Engineer: What surface does this antibody Fv cover on the target, a sugar metabolism transcriptional regulator from Pseudomonadota? Here are the sequences.

Target: MILSELRDYLKTNQRAALIDLSHRFDADPDALRGMLDKWVAKGKVEKLPQGSPCGGGCCKCDPATTEIYEWVG

Starting design: VH: QVQLQQWGAGLLKPSETLSLTCAVYGGSLSNVIWSWIRQPPGKGLEWIGEIFDDRDTDYNPSLKSRVTISVDTSKNQFSLKLSSVTAADTAVYYCARTAFSSTGIAISNWGQGTLVTVSS VL: DVVMTQSPLSLPVTPGEPASISCRSSQSLLSSNGRTLLDWYLQKPGQSPQLLIYLASKRASGVPDRFSGSGSGTDFTLKISRVEAEDVGVYYCMQSHVLPNTFGQGTKVEIK

The predicted pose of the binder on its target:
Amino acid sequence: MILSELRDYLKTNQRAALIDLSHRFDADPDALRGMLDKWVAKGKVEKLPQGSPCGGGCCKCDPATTEIYEWVG
Amino acid sequence: QVQLQQWGAGLLKPSETLSLTCAVYGGSLSNVIWSWIRQPPGKGLEWIGEIFDDRDTDYNPSLKSRVTISVDTSKNQFSLKLSSVTAADTAVYYCARTAFSSTGIAISNWGQGTLVTVSS
Amino acid sequence: DVVMTQSPLSLPVTPGEPASISCRSSQSLLSSNGRTLLDWYLQKPGQSPQLLIYLASKRASGVPDRFSGSGSGTDFTLKISRVEAEDVGVYYCMQSHVLPNTFGQGTKVEIK
């Protein structure tokens, strides 16, 4: 189930771009935003400010357009 | 057209265990949250808790010691158990479904409701 | 727990006239991702609740455009531009920003 796999992926990788998550899970970005809303509400994940640098998993992201989520739990 | 049908015993004595079942028709059980909400007669709605991925649960802290929500994927059903009931647990109980989409975590579908009365 | 306060609690209306319902939260509902997890539900007499508005302002599928939601932070409003007889019932706001999810106490809309 993607919801728990999404949590575990972020816990392991610490940061991920929404577009990379969309490709990894073969899932619509809007559906992933809904799932991420759940993990944000549980205090496990936060969205970084727009323009934040990508973590170690993304080599060349455009910070101005990239949504980045971070594990905080 | 997703439909939720629910059932269970409607009359309980104090200290018994409330047990309700909800069946899902016309929709996937995967990548959804299943929840229970209750409404005492003539009063507002109270969120009881939710389950996803068969085992990951969150319960309202006011009920957490007495609540169990579980899923039976072979039957497309999920259930609520509430132990040690009192008259304060008299309510209409609703099962509910959240399907992830652009709607965030809003509840998409509700069952028809089951009145559970706990005798005084 | 986040307390959701609705006003008015009772709203008699004449068909064809506008209606407005307020919902206030005890803390901001703005998530770190810029999304506001505030929903509106309608419970018609004898029925289960149904979703009207999600993310504060977006209409659910099949909801007429006479319904609109607005607001941010802690103050939210549901508006019905022209009330119809089928719109009677109890309206609830709900927040999903912080567990446990909590509802407002409800606003009963009825035709006078």
């Amino acid at each position: 189930m993607i919801l728990s796999e999404l949590r575990d992926y972020l816990k392991t990788n610490q940061r991920a771009a929404l577009i990379d998550l969309s490709h990894r899970f073969d899932a619509d970005p809007d559906a992933l935003r809904g799932m991420l809303d759940k993990w944000v509400a549980k205090g496990k994940v936060e969205k970084l400010p727009q323009g934040s640098p990508c973590g170690g998993g993304c080599c060349k992201c455009d910070p101005a357009t990239t949504e980045i989520y971070e594990w905080v739990g | 057209q997703v439909q939720l049908q629910q059932w269970g015993a409607g009359l309980l004595k104090p200290s018994e265990t409330l047990s309700l079942t909800c069946a899902v028709y016309g929709g996937s059980l995967s990548n959804v949250i299943w929840s229970w909400i209750r409404q005492p007669p003539g009063k507002g709605l109270e969120w009881i808790g939710e389950i996803f991925d068969d085992r990951d649960t969150d319960y309202n802290p006011s009920l957490k010691s007495r609540v169990t929500i579980s899923v039976d994927t072979s039957k497309n059903q999920f259930s609520l158990k509430l132990s040690s009931v009192t008259a304060a647990d008299t309510a209409v109980y609703y099962c509910a479904r959240t399907a992830f989409s652009s709607t965030g975590i809003a509840i998409s579908n509700w069952g028809q409701g089951t009145l559970v009365t706990v005798s005084s | 727990d986040v307390v959701m306060t609705q006003s008015p609690l009772s709203l008699p209306v004449t068909p064809g006239e506008p209606a407005s319902i307020s919902c206030r939260s005890s803390q901001s509902l703005l998530s770190s991702n810029g999304r506001t997890l505030l929903d509106w539900y309608l419970q018609k007499p004898g029925q289960s609740p149904q979703l009207l508005i999600y993310l504060a302002s977006k209409r659910a599928s099949g909801v007429p455009d006479r319904f609109s939601g607005s607001g941010s932070g802690t103050d939210f409003t549901l508006k019905i531009s022209r009330v119809e007889a089928e719109d009677v019932g109890v309206y609830y706001c709900m927040q999903s920003h912080v567990l446990p999810n909590t509802f407002g106490q409800g606003t009963k809309v009825e035709i006078k």

Analyst: It covers a mostly helical face, where the target's Leu3, Met35 and Trp39 offer hydrophobic surface among the charges of Arg7, Asp37, Lys38 and Lys42. Numbering runs sequentially along each chain, without an antibody scheme. Every structure and outcome here is computed, and none is measured in a laboratory.

Engineer: How does heavy-chain E50Y + G104N + light-chain R35A fare?

Analyst: It scores far below the starting design, our baseline, and has no reliable pose. In the baseline, heavy-chain Glu50 forms a salt bridge with target Lys38, and light-chain Arg35 with target Asp37. Removing those charges is a plausible cause, though enlarging heavy-chain Gly104 near target Gly34 could also contribute.

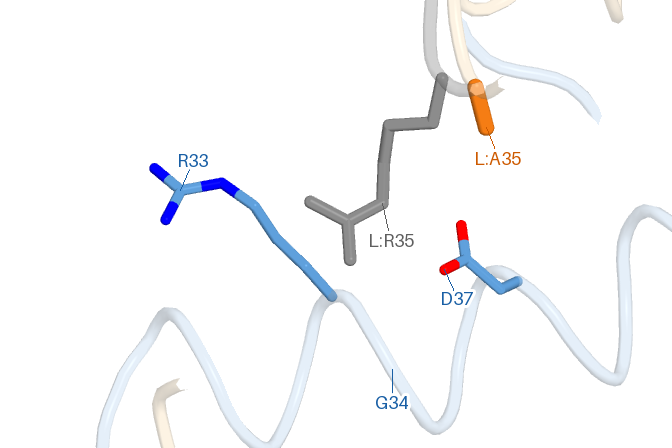
Light-chain R35A, overlaid on the baseline pose near target Arg33, Gly34 and Asp37, with the old side chain gray, the new orange and the target blue. Only one of the repeated predictions is pictured each time, with dashes for its possible hydrogen bonds; some don't hold up in repeat predictions, and the text doesn't count them.

Engineer: And heavy-chain F52K + S102I + light-chain S32Q?

Analyst: The modelled interface deteriorates sharply, leaving the pose uncertain. Heavy-chain Phe52 rests against target Leu3 and Trp39, a hydrophobic patch flanked by positive charges that probably suits lysine poorly. Light-chain Ser32's hydrogen bond to the target's Lys47 backbone is also at stake, while heavy-chain Ser102 has no stable contact to lose.

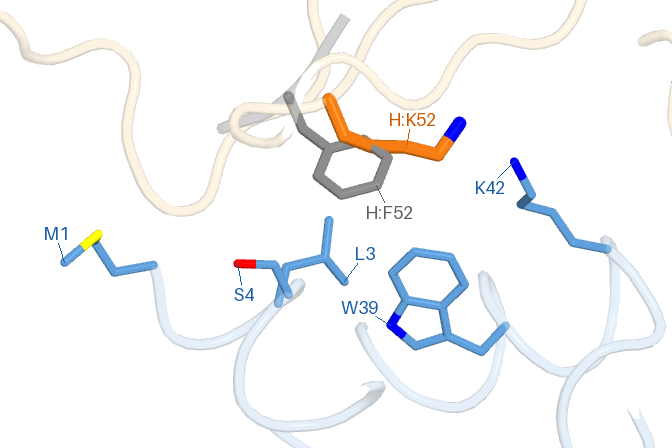
Heavy-chain F52K near target Leu3, Trp39 and Lys42.

Engineer: What about heavy-chain F100Y + S102W + light-chain N33A?

Analyst: That is predicted to impair binding severely, again without a dependable pose. Alanine cannot keep light-chain Asn33's hydrogen bond to target Asp37. Heavy-chain Phe100 lies against target Leu3, Gly34 and Met35, and extra bulk there and at 102 may crowd the loop.

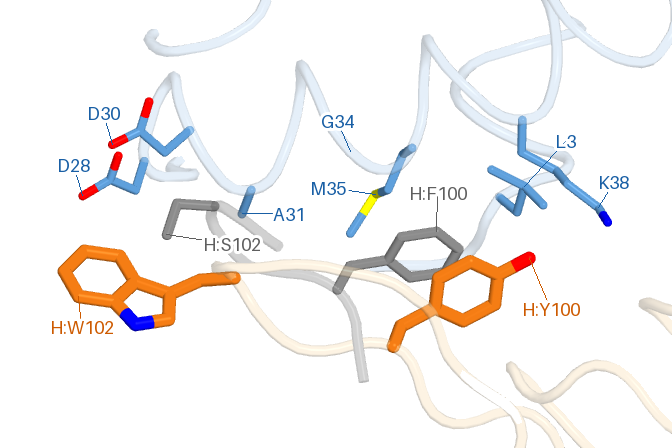
Heavy-chain F100Y + S102W near target Leu3, Ala31 and Met35.

Engineer: What does heavy-chain V32Y + F52L do?

Analyst: The modelled interface improves, and this becomes the baseline. Heavy-chain Leu52 keeps target Trp39 but lets go of Leu3, while position 32 has no stable contact before or after. Heavy-chain Glu50 now pairs with target Lys42, heavy-chain Asp54 pairs with target Arg7, and light-chain Ser31 hydrogen-bonds to target Asp37, though heavy-chain Asp53 loses its bond to target Ser4. The smaller leucine may let the acidic loop settle closer, but neither change is isolated.

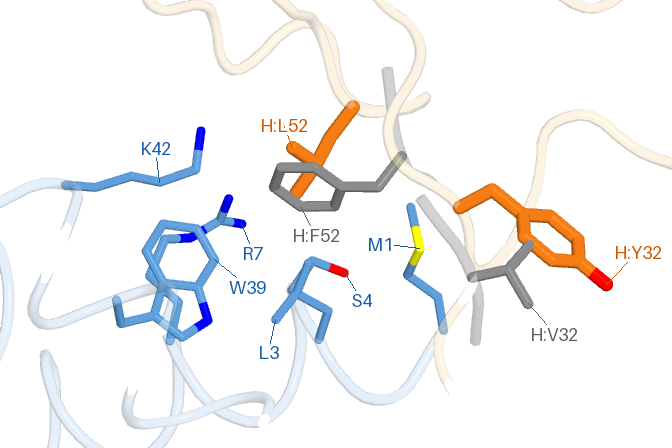
Heavy-chain F52L + V32Y near target Leu3, Arg7, Trp39 and Lys42.

Engineer: Take heavy-chain L52Y + S102P.

Analyst: This mutant scores far below the baseline. Heavy-chain Tyr52 spreads beyond target Trp39 to Leu3, Lys38 and Lys42, hydrogen-bonding to the last. But heavy-chain Glu50 loses target Lys42, and light-chain Leu99 loses its backbone hydrogen bond with target Ala41. The ring may displace better interactions, or proline, which only grazes the target, may distort CDR-H3.

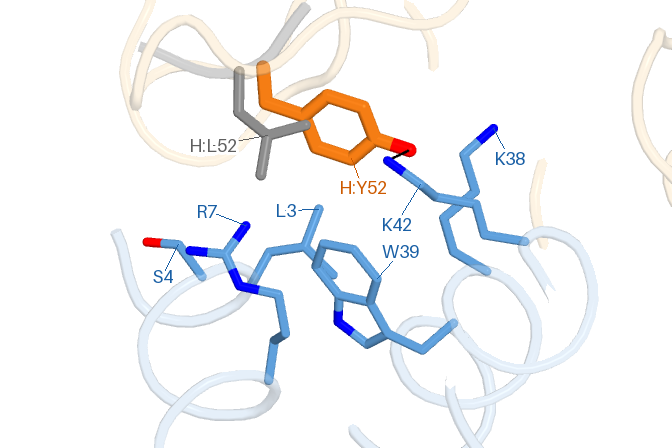
Heavy-chain L52Y near target Leu3, Lys38, Trp39 and Lys42.

Engineer: And heavy-chain I33M + L52I?

Analyst: The modelled interface deteriorates greatly. Heavy-chain Met33 keeps target Lys38 but gives up Leu3, which heavy-chain Ile52 picks up alongside Trp39. Light-chain Leu99's backbone bond to target Ala41 disappears again, suggesting that modest shape changes can shift the other chain's fit.

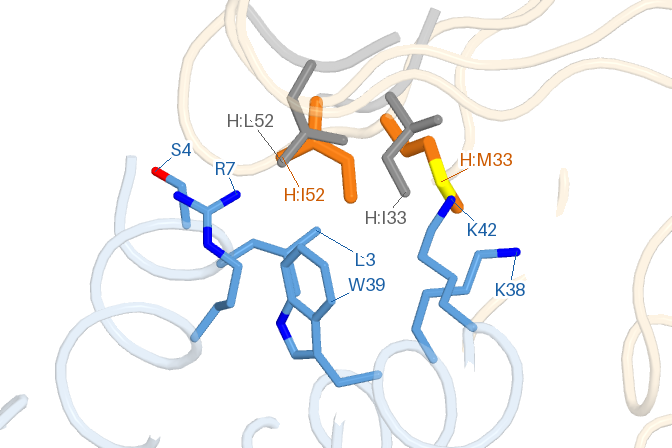
Heavy-chain L52I + I33M near target Leu3, Lys38 and Trp39.

Engineer: How about heavy-chain L52F + light-chain L99V?

Analyst: It is predicted to impair binding heavily. Heavy-chain Phe52 regains target Leu3, but heavy-chain Asp54 loses target Arg7, and light-chain Ser31 loses target Asp37. The shorter light-chain Val99 lacks leucine's backbone bond to target Ala41 and its packing against Lys42. Either change could be responsible.

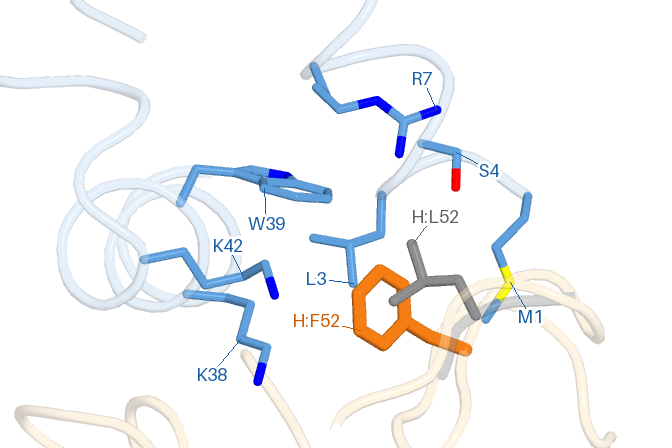
Heavy-chain L52F near target Leu3, Arg7 and Trp39.

Engineer: What happens with heavy-chain R55G + G104T + light-chain H97N?

Analyst: It scores above the baseline and replaces it. Neither heavy-chain position holds a stable contact before or after, and light-chain 97 still only brushes target Ala41. Elsewhere, heavy-chain Asp58 gains packing against target Lys42, and light-chain Asn33 engages target Asp37 more closely and bonds to the Arg33 backbone. The effect looks indirect; perhaps removing arginine helps an acidic loop facing positive charges.

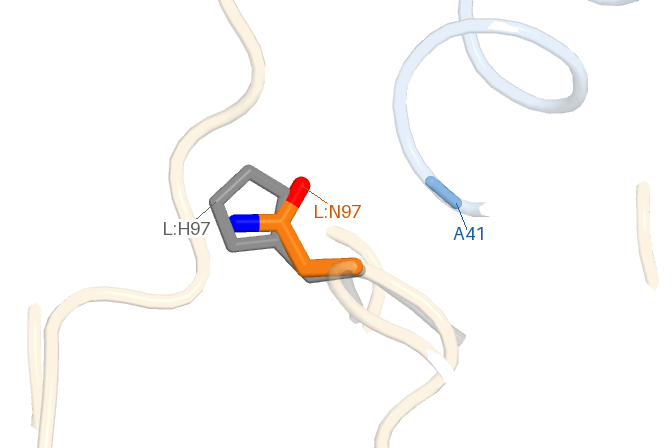
Light-chain H97N beside target Ala41.

Engineer: And heavy-chain F100L + S101V?

Analyst: This is predicted to improve binding, so both changes are carried forward. Heavy-chain Leu100 trades phenylalanine's packing against target Leu3 and Met35 for glancing contacts, and position 101 still has no stable partner. Meanwhile, heavy-chain Thr103 settles onto target Asp30 and Ala31, and heavy-chain Leu52 reaches target Ser4. Less bulk may let CDR-H3 seat better, although valine could also reshape it.

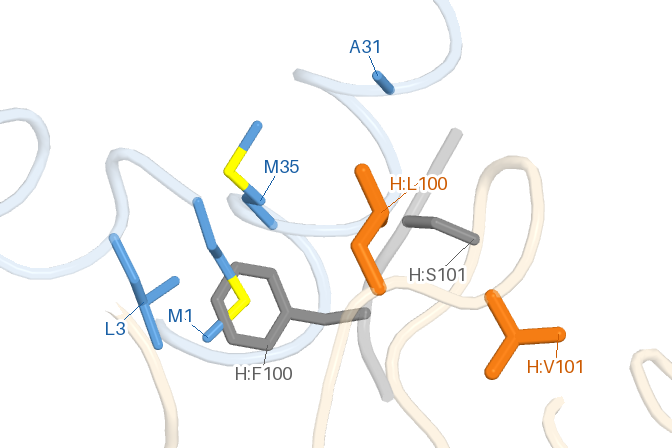
Heavy-chain F100L + S101V near target Leu3, Ala31 and Met35.

Engineer: What about light-chain S31N + N101L?

Analyst: It scores about level, and the baseline stays. Light-chain Asn31 hydrogen-bonds to target Asp37 as serine does, so either small donor seems to serve. Light-chain 101 only skims target Lys38 with either side chain.

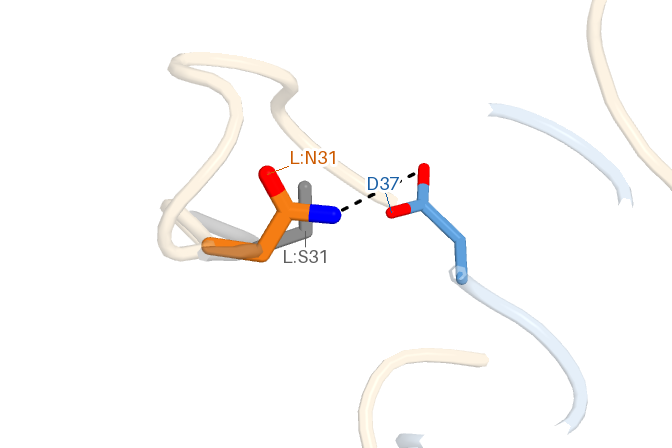
Light-chain S31N beside target Asp37.

Engineer: Consider heavy-chain L52Y + light-chain L99D.

Analyst: The modelled interface deteriorates. Light-chain Asp99 keeps the backbone bond to target Ala41 and adds a salt bridge with Lys42. Heavy-chain Tyr52 exchanges packing against target Ser4 and Trp39 for Leu3 and Arg7, and hydrogen-bonds to Trp39. The contacts don't readily explain the decline, though a new salt bridge need not repay the cost of shedding water.

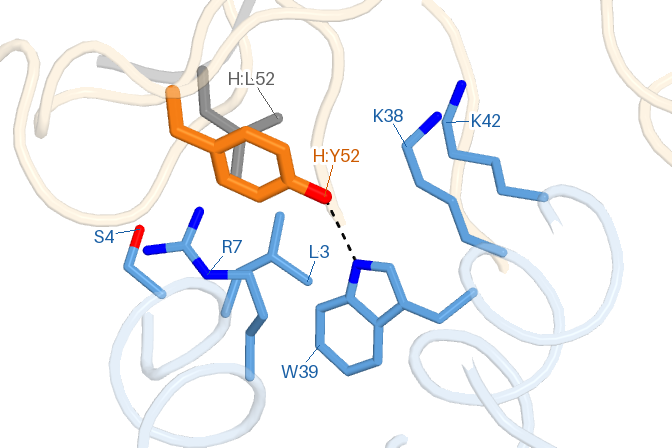
Heavy-chain L52Y near target Leu3, Arg7 and Trp39.

Engineer: And heavy-chain E50L + L52I?

Analyst: That falls far below the baseline. Heavy-chain Leu50 cannot form glutamate's salt bridges with target Lys38 and Lys42, and heavy-chain Ile52 shifts from target Ser4 to Leu3 while keeping Trp39. Heavy-chain Asp56 picks up target Lys42, but heavy-chain Ile105 loses target Met35 and Lys38. The missing charge is a likely cause, though isoleucine at 52 also appears in an earlier poor mutant.

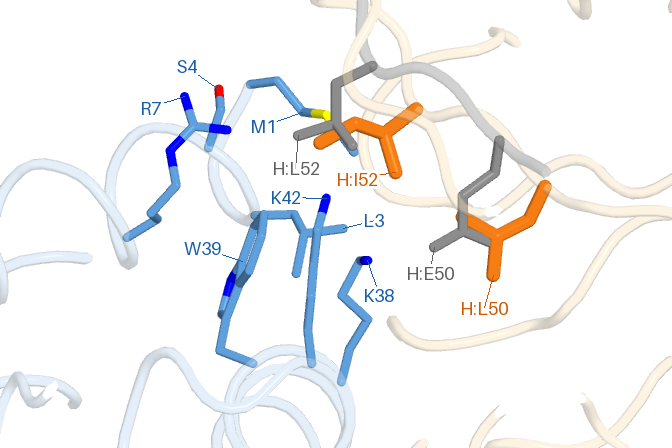
Heavy-chain L52I + E50L near target Lys38, Trp39 and Lys42.

Engineer: How does heavy-chain Y32S + L52F + L100F compare?

Analyst: It is predicted to impair binding. Heavy-chain Phe52 lies against target Leu3, Trp39 and Lys42, and heavy-chain Phe100 against target Met35, while position 32 still only grazes target Met1. Heavy-chain Asn31, Thr103 and Ile105 lose target Met1, Ala31 and Met35, respectively. The rings may gain contact at their neighbours' expense.

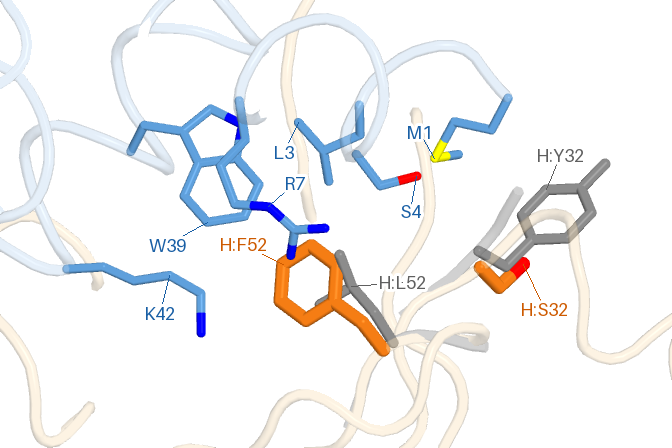
Heavy-chain L52F + Y32S near target Met1, Leu3 and Trp39.

Engineer: What of heavy-chain D56H + D58A + L100I?

Analyst: The modelled interface deteriorates badly. Heavy-chain His56 leans on target Trp39 in place of aspartate's salt bridge with Arg7, and heavy-chain Ala58 gives up the bridge with target Lys42. Heavy-chain Ile100 gains packing against target Met35, which probably cannot offset the lost charge pairing.

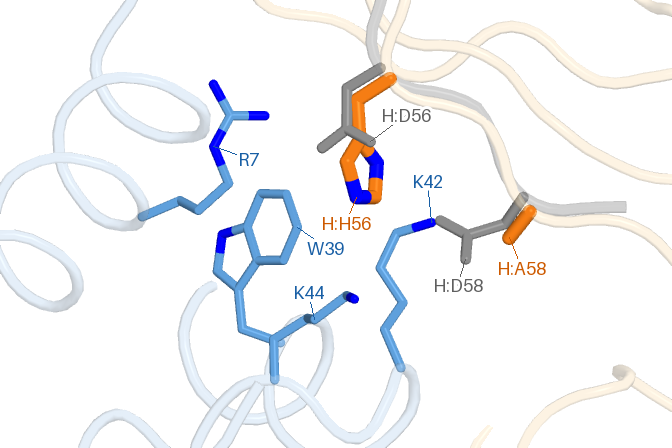
Heavy-chain D56H + D58A near target Arg7, Trp39 and Lys42.

Engineer: And heavy-chain T104A + light-chain N97H?

Analyst: The modelled interface is essentially unchanged, so the baseline stands. Heavy-chain 104 loses a faint touch on target Gly34, and light-chain 97 brushes target Ala41 either way. This suggests that neither the threonine nor the asparagine is specifically needed for the earlier gain.

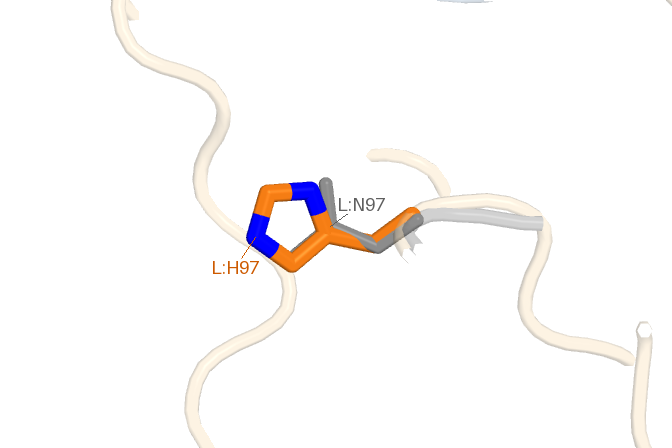
Light-chain N97H, with no target residue near enough to draw.

Engineer: What does heavy-chain N31L + light-chain S31Y do?

Analyst: It scores far below the baseline, with no trustworthy pose. Heavy-chain Asn31 ordinarily rests on target Met1, and light-chain Ser31 hydrogen-bonds to target Asp37. Tyrosine may be too large for a spot where serine and asparagine fit, but leucine's part cannot be separated.

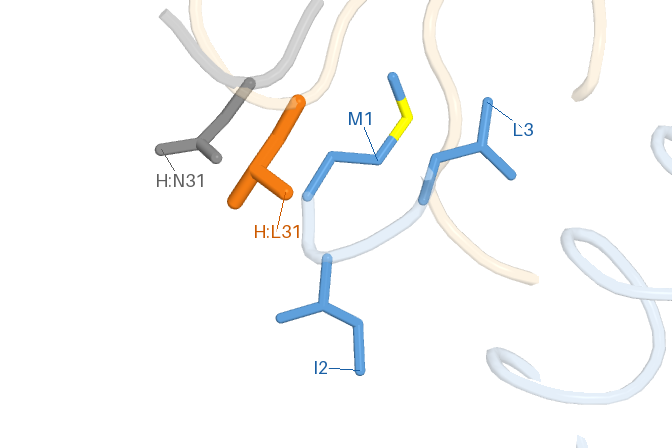
Heavy-chain N31L, overlaid on the baseline pose near target Met1, Ile2 and Leu3.

Engineer: How about heavy-chain D54A + D58G + L100Y?

Analyst: The mutant is predicted to impair binding substantially. Heavy-chain 54 and 58 lose their salt bridges with target Arg7 and Lys42. Heavy-chain Tyr100 presses against target Leu3 and Met35, while heavy-chain Ile105 loses Met35. Again, added packing apparently cannot replace the acids.

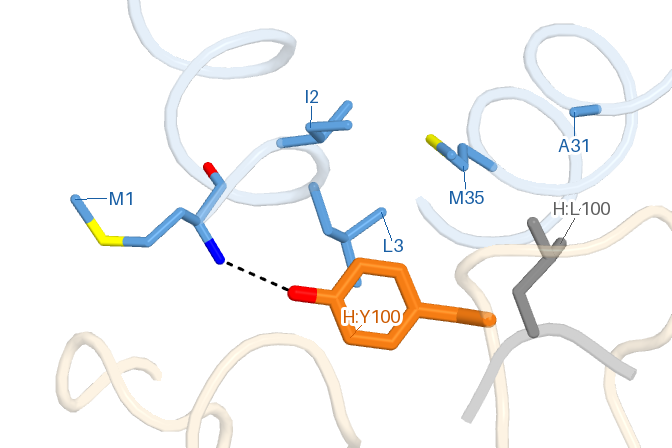
Heavy-chain L100Y near target Leu3, Ala31 and Met35.

Engineer: And light-chain L37P + L99I?

Analyst: It scores below the baseline. Light-chain Ile99 preserves leucine's contacts with target Ala41 and Lys42, whereas light-chain Pro37 loses the packing against target Asp37. Proline, which may also distort CDR-L1, is the likelier cause.

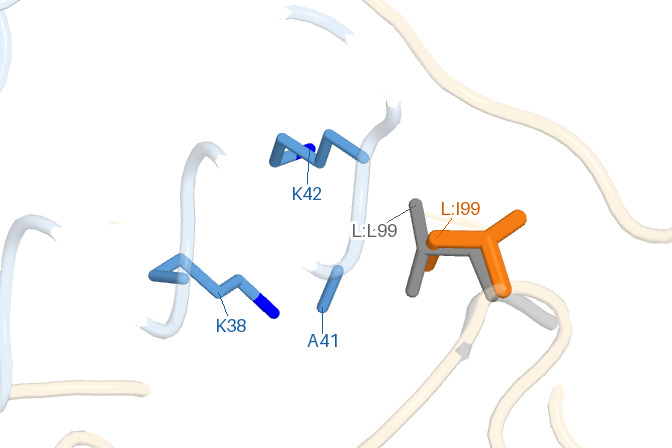
Light-chain L99I near target Lys38, Ala41 and Lys42.

Engineer: Which design comes out best overall?

Analyst: The one carrying heavy-chain V32Y + F52L + R55G + F100L + S101V + G104T + light-chain H97N. It scores far above the starting design, with a confidently predicted interface.

Final design: VH: QVQLQQWGAGLLKPSETLSLTCAVYGGSLSNYIWSWIRQPPGKGLEWIGEILDDGDTDYNPSLKSRVTISVDTSKNQFSLKLSSVTAADTAVYYCARTALVSTTIAISNWGQGTLVTVSS VL: DVVMTQSPLSLPVTPGEPASISCRSSQSLLSSNGRTLLDWYLQKPGQSPQLLIYLASKRASGVPDRFSGSGSGTDFTLKISRVEAEDVGVYYCMQSNVLPNTFGQGTKVEIK

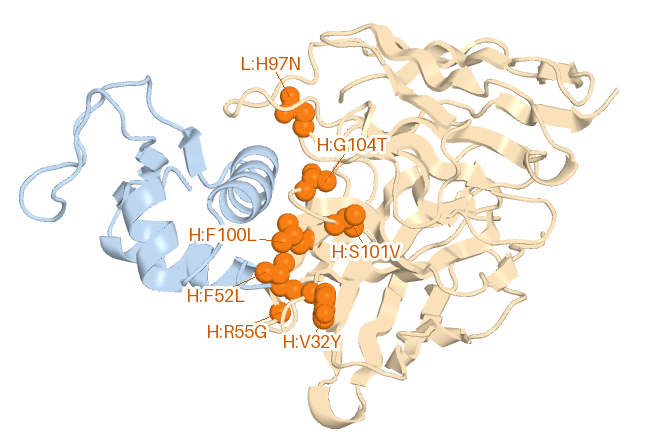
The final complex, with the target pale blue, the binder pale orange and side chains that differ from the start as orange spheres.

Engineer: So what does this target want from a binder?

Analyst: The predictions favor an acidic CDR-H2, with heavy-chain Glu50 and Asp58 facing the target's Lys38 and Lys42 patch, and heavy-chain Asp54 and Asp56 facing target Arg7. They favor moderate hydrophobic bulk: heavy-chain Leu52 against target Trp39, heavy-chain Ile33 and Ile105 against target Lys38, and leucine at heavy-chain 100, with neighbouring Thr103 on target Asp30 and Ala31.

Target Asp37 suits small hydrogen-bond donors at light-chain 31 and 33, with light-chain Leu37 packed against it and light-chain Arg35 nearby. Light-chain Leu99 holds target Ala41 through its backbone and rests against Lys42.

Because the changes come in groups, individual roles remain inferences. Still, the predictions argue against removing the CDR-H2 acids, placing aromatic rings at heavy-chain 52 or 100, using isoleucine at heavy-chain 52, or putting proline into the contacting loops. Extra contact at one position is no bargain when it costs the polar interactions around it.